# Mutating a minibinder against Cys-tRNA(Pro)/Cys-tRNA(Cys) deacylase

The target is Cys-tRNA(Pro)/Cys-tRNA(Cys) deacylase.

Target sequence: MTPAINLAKKHRLDYQLHEYTHDAQAASFGLEAAEKLGVDAAQVFKTLVVSSDAGALAVAILPVDKTLNFKKMAKALSATKALSCKKVQMADSKLVERTTGYVLGGVSPLGQKKRLPTMIDCSAQTQSTIYVSGGRRGLEIELPPEQLATTLTARFADIIDD

Starting minibinder: QTYEELYELTLEQFGGDDELWDEAWDRIEEIAEEKGLTLEARYYAEKDGKVYSVFEFEDEDGNPVYAYARVDENGELVLELE

A model of the two together, with the target as the first chain:
């Protein structure tokens, strides 16, 4: 049982589990999920961990077919007072695994070992449900984005490239 | 809070010591490199009435390999490979 599923059960979130056989050769873990589940890529969200210049970590949740805009992310974190920072970059891979307790390619925003400031791209608010990693490749959790945000104490913001 | 319960479970397993958590990850990385294994997932499992952090690997032939990690009653990291 992944930490994400355990948390979703304990909080009685309105979730559904979806499984697929993952391909070790897949170029994009998130696009593979959208394709194999037959779900619009705009409804499937990836979880990225960023680092500020001071080394503080934060989480960005955004559609799998979009690119994180680092300037928008830093601005959103500062404006919501979630993290005081002027710029961010992708966090170190090993640090991500140890901090979240997940293996890369299967990082869930749910059930991370450490609670991190979290931003969800505002496009999630146009969806009745979204898909996020369930804590390993081949496992997705479908749930309402507002329940995800409440559980994570996350904010919605525009964090993707135009 | 369920997030706090999951965090507490991880702390209980490692005695609330992030140094043991980091040591576990160091040993997992060493095992993967030495044996040519790919780390695929980490999750919780109960075995013999104890909760483990399970690190799931895949070998070059696609066969699963498991490392069961916990902190014992003496405060020492136990890691068992199967």
């Amino acid at each position: 049982m992944t930490p994400a599923i355990n948390l979703a059960k304990k909080h009685r979130l309105d979730y559904q589990l979806h499984e697929y056989t993952h391909d070790a050769q897949a170029a994009s873990f998130g696009l593979e999920a959208a394709e194999k589940l037959g779900v619009d890529a705009a409804q499937v969200f990836k979880t990225l961990v960023v680092s500020s210049d001071a080394g503080a970590l934060a989480v960005a949740i955004l559609p799998v077919d979009k690119t994180l805009n680092f300037k928008k992310m830093a601005k959103a974190l500062s404006a919501t007072k979630a993290l005081s920072c002027k710029k961010v970059q992708m966090a170190d891979s090993k640090l991500v695994e140890r901090t979240t307790g997940y293996v890369l390619g299967g990082v869930s925003p749910l059930g991370q070992k450490k609670r991190l400031p979290t931003m969800i791209d505002c496009s999630a608010q146009t969806q009745s449900t979204i898909y996020v990693s369930g804590g390993r490749r081949g496992l997705e959790i479908e749930l309402p984005p507002e329940q995800l945000a409440t559980t994570l104490t996350a904010r919605f913001a525009d964090i993707i490239d135009d | 809070q369920t997030y706090e319960e999951l965090y507490e479970l991880t702390l209980e397993q490692f005695g609330g010591d992030d140094e043991l958590w980091d040591e576990a990850w160091d040993r997992i990385e060493e095992i993967a490199e030495e044996k040519g294994l790919t780390l695929e997932a980490r999750y919780y499992a109960e075995k013999d009435g104890k909760v483990y952090s399970v690190f799931e690997f895949e070998d070059e032939d696609g066969n699963p390999v498991y490392a069961y990690a916990r902190v014992d009653e003496n405060g020492e990291l136990v890691l068992e490979l199967e």

All structures and binding effects described here are computed, not measured.

## Candidate 1: E40→K

The predicted annotation for E40→K is affinity-reducing. Binder E40, on strand 1, only grazes target H22 and V103. Lysine reverses its charge and sits near target R137, so repulsion is a plausible cause. Elsewhere, binder E29 loses its salt bridge to target K94, and binder A41 stops packing against target R136. The starting design remains the incumbent.

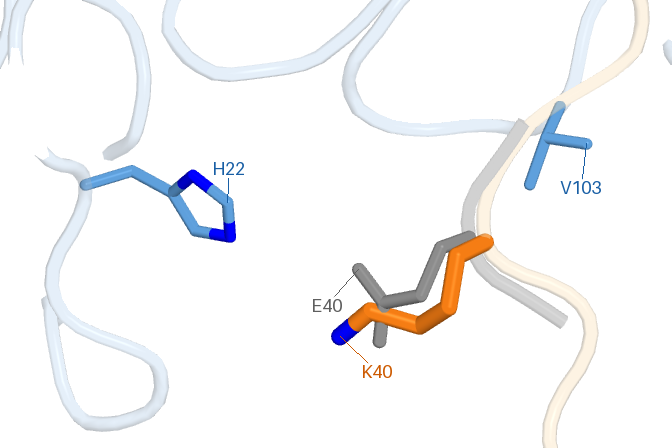
E40→K beside target H22 and V103, with the old side chain in gray, the new one in orange and target residues in blue. Only one of the repeated predictions is pictured each time, with dashes for its possible hydrogen bonds; the description keeps to bonds found in a majority of the models.

## Candidate 2: T10→V/R42→P

T10→V/R42→P gives a much worse binder in the prediction. Binder T10, on helix 1, has no consistent target contact, whereas R42, on strand 1, rests against target G101 and hydrogen-bonds to its backbone. The variant cannot be placed reliably on the target. Proline cannot donate that bond and tends to disrupt strands, making it the likelier culprit, though this pair does not separate the two mutations.

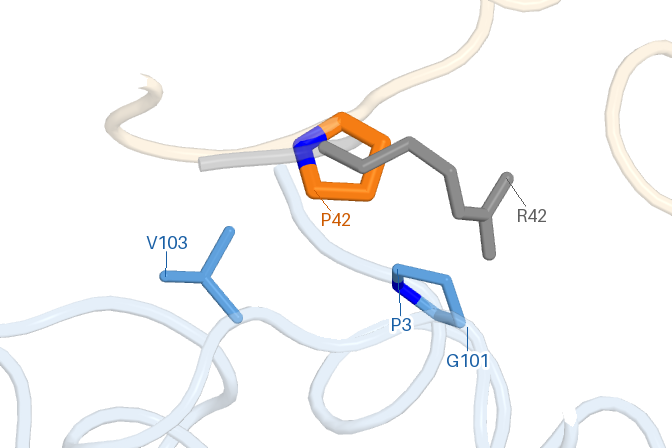
R42→P with target P3, G101 and V103.

## Candidate 3: L6→W

The L6→W variant is predicted to bind about as well as the incumbent. On binder helix 1, leucine just brushes target N6, while the larger tryptophan lies against both M1 and N6. Meanwhile, the salt bridge from binder E29 to target K94 disappears, as does that glutamate's close approach to the like-charged target E97. The added packing brings no clear net benefit, and leucine stays.

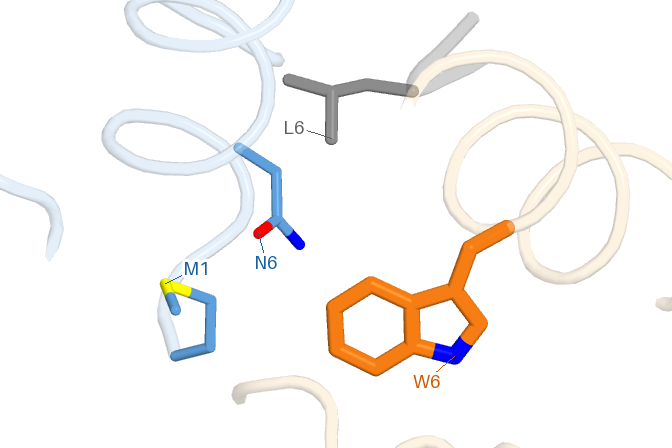
L6→W with target M1 and N6, the old binder superimposed on the new pose.

## Candidate 4: D22→Q

Introduced into this binder, D22→Q is a predicted setback for binding. The aspartate, on helix 2, makes only marginal contact with target R98, and glutamine forms a hydrogen bond to it. However, the mutation removes a negative charge beside that arginine, which may be worth more than the new bond. Binder E29 also loses its salt bridge to target K94. The mutation is dropped.

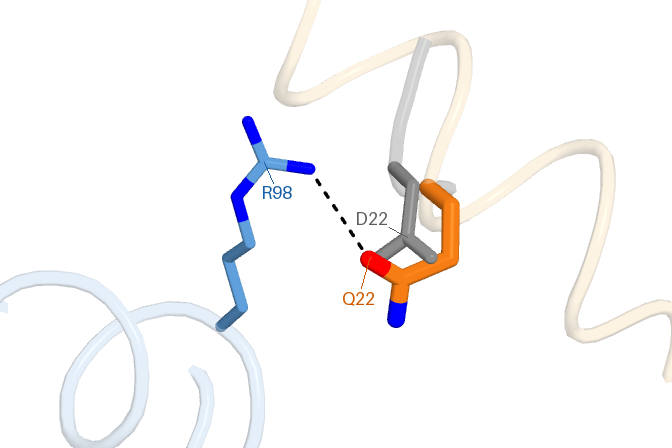
D22→Q next to target R98.

## Candidate 5: W21→Y

If W21→Y is applied to the binder, binding is expected to fall sharply. Binder W21, on helix 2, donates a hydrogen bond to the backbone of target R98 and lies against target G101 and K113. With tyrosine, no dependable bound arrangement emerges. Tyrosine is also aromatic and can donate a hydrogen bond, so the site probably depends on the indole's particular size and donor position.

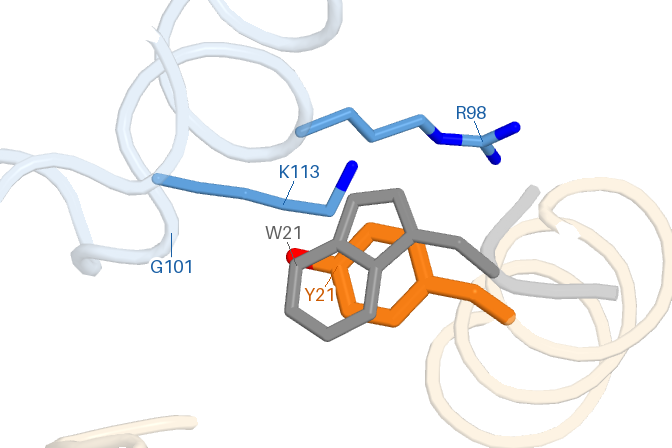
W21→Y among target R98, G101 and K113.

## Candidate 6: G15→Y/E29→Y

The computed verdict on G15→Y/E29→Y is affinity-enhancing. Binder G15, on helix 1, has no stable target contact, but tyrosine there reaches target K113. On helix 2, binder E29 forms salt bridges with target K94 and R98 while sitting close to the negative E97. Y29 gives up those bridges, keeps the packing against K94 and hydrogen-bonds to E97. Binder Y7 also gains contact with target M1.

Aromatic rings suit the long hydrocarbon stems of lysines, and replacing a repulsion with a hydrogen bond may help too, but neither mutation can be credited alone. Both carry forward in the new incumbent.

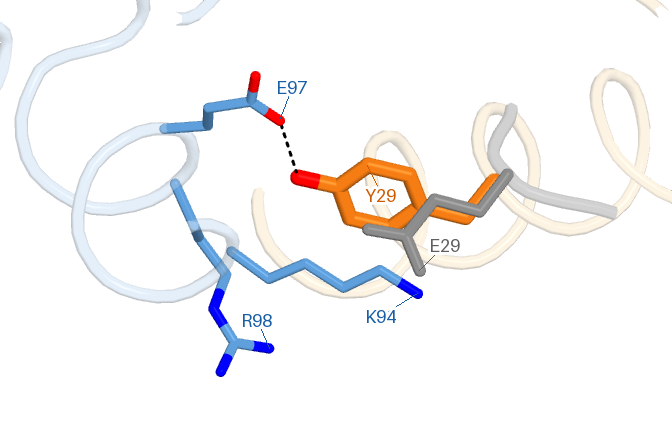
E29→Y with target K94, E97 and R98.

## Candidate 7: R42→P

R42→P yields a far worse binder, as modelled. The incumbent's arginine contacts target G101 and bonds to its backbone, while the proline variant has no trustworthy placement. Proline is therefore damaging without any help from T10→V, probably because it both removes the hydrogen bond and distorts binder strand 1. Arginine stays.

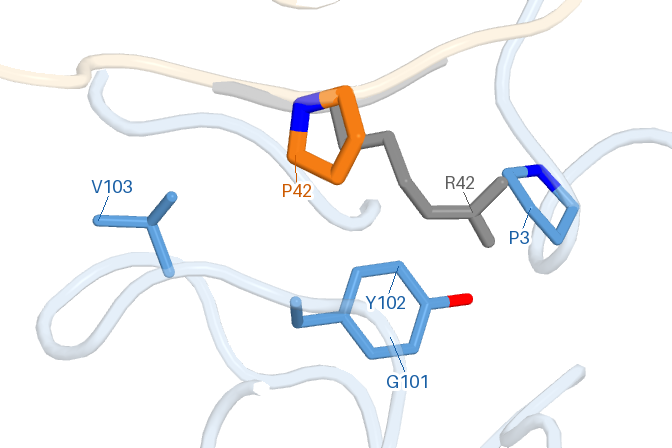
R42→P beside target P3, G101, Y102 and V103.

## Candidate 8: W21→R

The W21→R variant is predicted to be a much weaker binder than the incumbent. Arginine only skims target R98, losing the tryptophan's bond to that backbone and its packing against target G101 and K113. Binder Y7 also loses contact with target M1, and binder D22 loses a salt bridge to R98. As with tyrosine, the missing indole seems the main problem, perhaps compounded here by positive charge in a basic patch.

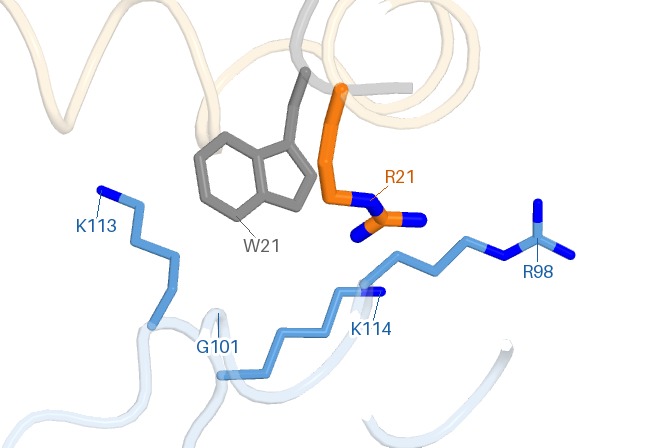
W21→R with target R98, G101, K113 and K114.

## Candidate 9: D18→R/W21→Y

Introduced together, D18→R/W21→Y are a major setback for computed binding. Both positions lie on binder helix 2, where D18 pairs with target K113 and W21 engages target R98, G101 and K113. The variant produces no convincing complex. Reversing the charge beside a lysine looks unfavorable, but W21→Y is already very damaging alone, so the cost of D18→R is unknown. Neither is kept.

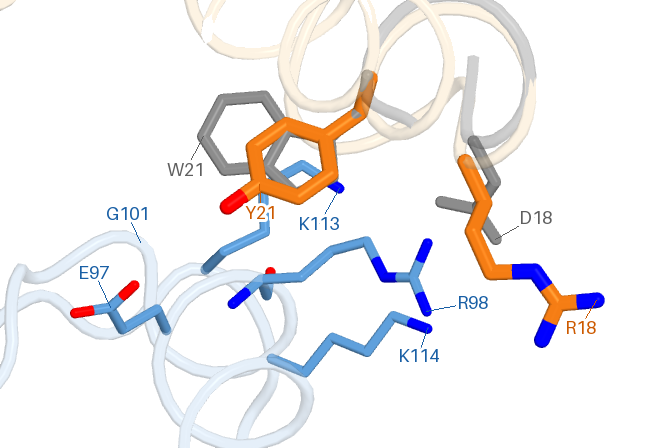
D18→R/W21→Y overlaid on the earlier design's pose, with target E97, R98, G101, K113 and K114.

## Candidate 10: Y7→L

If Y7→L is applied, predicted binding stays roughly flat. Binder Y7, on helix 1, rests against target M1 and N6, and leucine keeps only the N6 contact. The position evidently tolerates a smaller hydrophobic side chain, which suggests that its contact with M1 is not essential. The incumbent is unchanged.

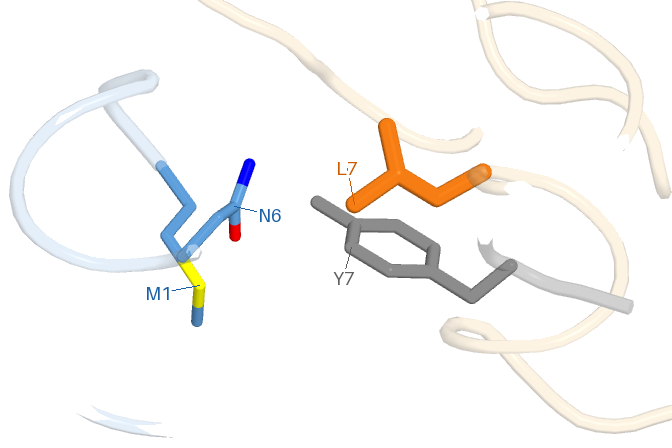
Y7→L next to target M1 and N6.

## Candidate 11: Q13→L/R42→P

The predicted annotation for Q13→L/R42→P is strongly affinity-reducing. Binder Q13, on helix 1, makes no lasting target contact, while replacing R42 again removes the side chain that bonds to target G101. The resulting complex is too uncertain to interpret. Proline alone is enough to produce such a result, so little can be learned about Q13→L.

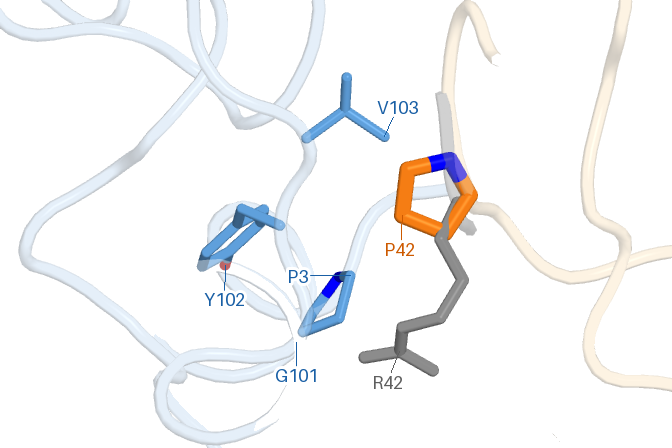
R42→P shown against target P3, G101, Y102 and V103.

## Candidate 12: R42→Y

R42→Y makes a worse binder in the prediction. On binder strand 1, tyrosine leans against target P3 and gives up both the packing and the hydrogen bond at target G101. Binder Y15 gains hydrogen bonding with target K113, apparently without making up the difference. The loss is milder than with proline, consistent with tyrosine preserving the strand while still sacrificing the G101 interaction. R42 is retained.

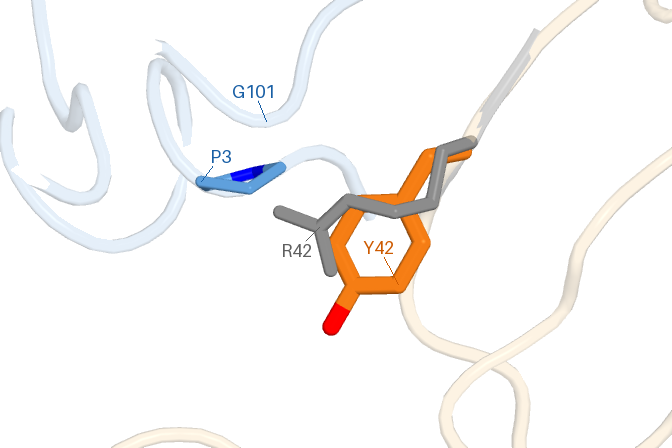
R42→Y with target P3 and G101.

## Candidate 13: Y7→F

The Y7→F variant is modelled as a stronger binder than the incumbent. Phenylalanine lacks only the hydroxyl and touches the same target residues, M1 and N6, so its own contacts do not explain the gain. Elsewhere, binder L11 now meets target P3, and the backbones of binder Y15 and D22 gain hydrogen bonds to target K113 and R98, respectively.

Keeping the ring while shedding its polar tip may let helix 1 settle more snugly. That would fit the neutral result for leucine, which loses both. Y7→F carries forward into the new incumbent.

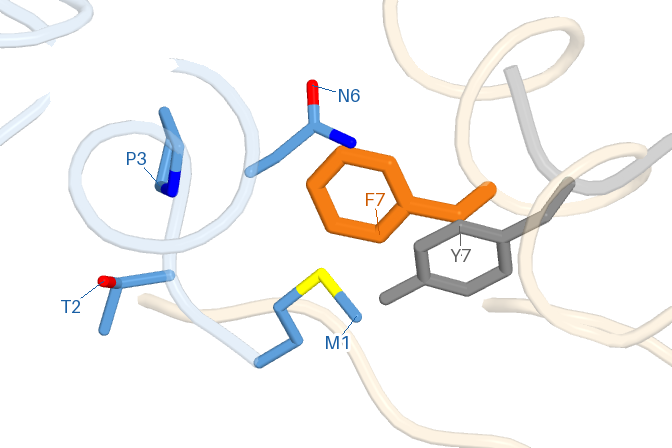
Y7→F with target M1, T2, P3 and N6, the old binder superimposed on the new pose.

## Candidate 14: L39→Y/A41→I

Introduced into this binder, L39→Y/A41→I is a large predicted setback. On binder strand 1, L39 sits against target V103, and A41 lightly touches target V103 and R136. The variant has no reliable docked structure. Both replacements add bulk, so crowding is a reasonable guess, although either one could be responsible. The incumbent stands.

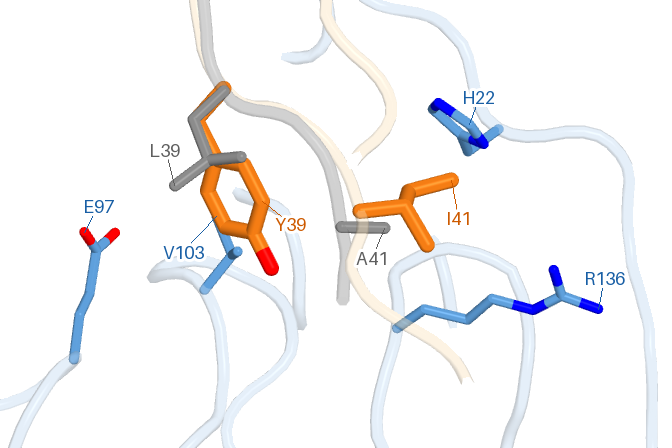
L39→Y/A41→I overlaid on the earlier design's pose, with target H22, E97, V103 and R136.

## Candidate 15: L11→F/Y29→K

With L11→F/Y29→K applied, binding is expected to drop steeply. Binder L11, on helix 1, contacts target P3, while Y29, on helix 2, lies along target K94 and hydrogen-bonds to E97. No credible binding mode is found for the variant. Phenylalanine may be too large beside P3, and lysine trades a ring for positive charge near target K94 and R98. The effects cannot be separated, and both mutations are dropped.

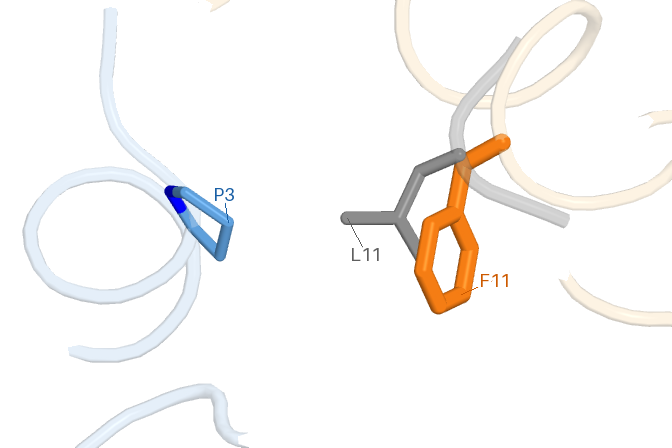
L11→F beside target P3, with the variant overlaid on the earlier design's pose.

## Candidate 16: D18→Y/Y44→D

The computed verdict on D18→Y/Y44→D is strongly affinity-reducing. In the incumbent, D18 on helix 2 pairs with target K113, and Y44 on strand 1 covers target P3 and forms a backbone-to-backbone hydrogen bond with target M1.

The mutated binder shifts on the target: Y18 meets target R98, and D44 takes over the salt bridge to K113. Binder L11 loses target P3, and binder Y15 loses its contacts with target G111 and Q112. The replacement salt bridge apparently cannot compensate for this rearrangement, though neither mutation can be blamed individually.

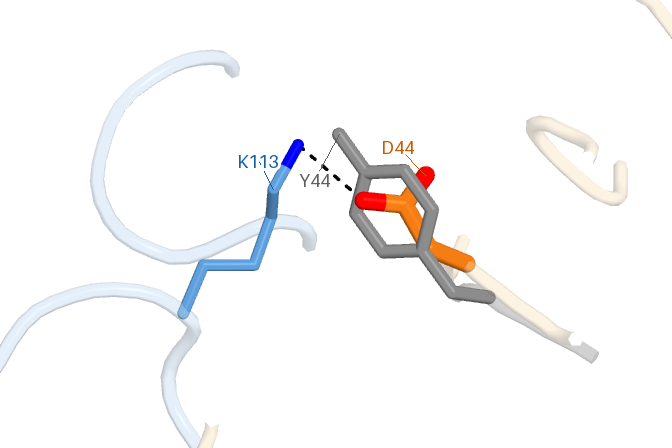
Y44→D with target K113, the old binder superimposed on the new pose.

## The final design

The best design overall carries Y7→F/G15→Y/E29→Y, from candidates 6 and 13. It is predicted to bind far better than the starting design, and its interface is modelled with confidence.

Final sequence: QTYEELFELTLEQFYGDDELWDEAWDRIYEIAEEKGLTLEARYYAEKDGKVYSVFEFEDEDGNPVYAYARVDENGELVLELE

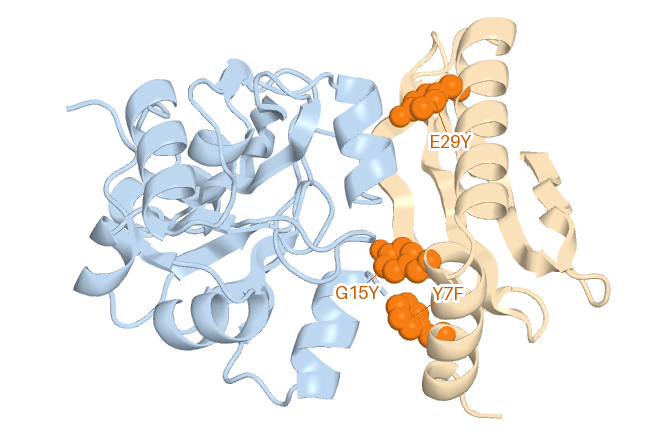
The whole final complex, with the target in pale blue, the binder in pale orange and side chains that differ from the start as orange spheres.

## What this target wants from a binder

The predictions favor keeping the side chains that hydrogen-bond to the target's backbone: binder W21 at target R98, and binder R42 at target G101. Every replacement tried at either position lowers predicted binding, even the seemingly conservative W21→Y.

Around the target's basic residues, the favored design mixes acids and aromatics. Binder D18 pairs with target K113, and binder D22 and D26 pair with target R98. Binder Y15, W25 and Y29 lie against target K113, R98 and K94, respectively, although the two tyrosines are supported only as a pair, and W25 and D26 are untested.

Near the target's N-terminus, the predictions favor hydrophobic packing. Phenylalanine is the best residue tried at binder position 7, against target M1 and N6, while binder L11 and Y44 cover target P3. Binder L39 supplies similar packing at target V103.

The predictions argue against proline at binder position 42, lysine at 40 and trading the acid at 22 for glutamine. On the weaker evidence of paired mutations, they also discourage enlarging positions 39 and 41 together or disturbing binder L11, D18, Y29 and Y44. A new contact alone is a poor guide, since several candidates gain one without any rise in predicted affinity.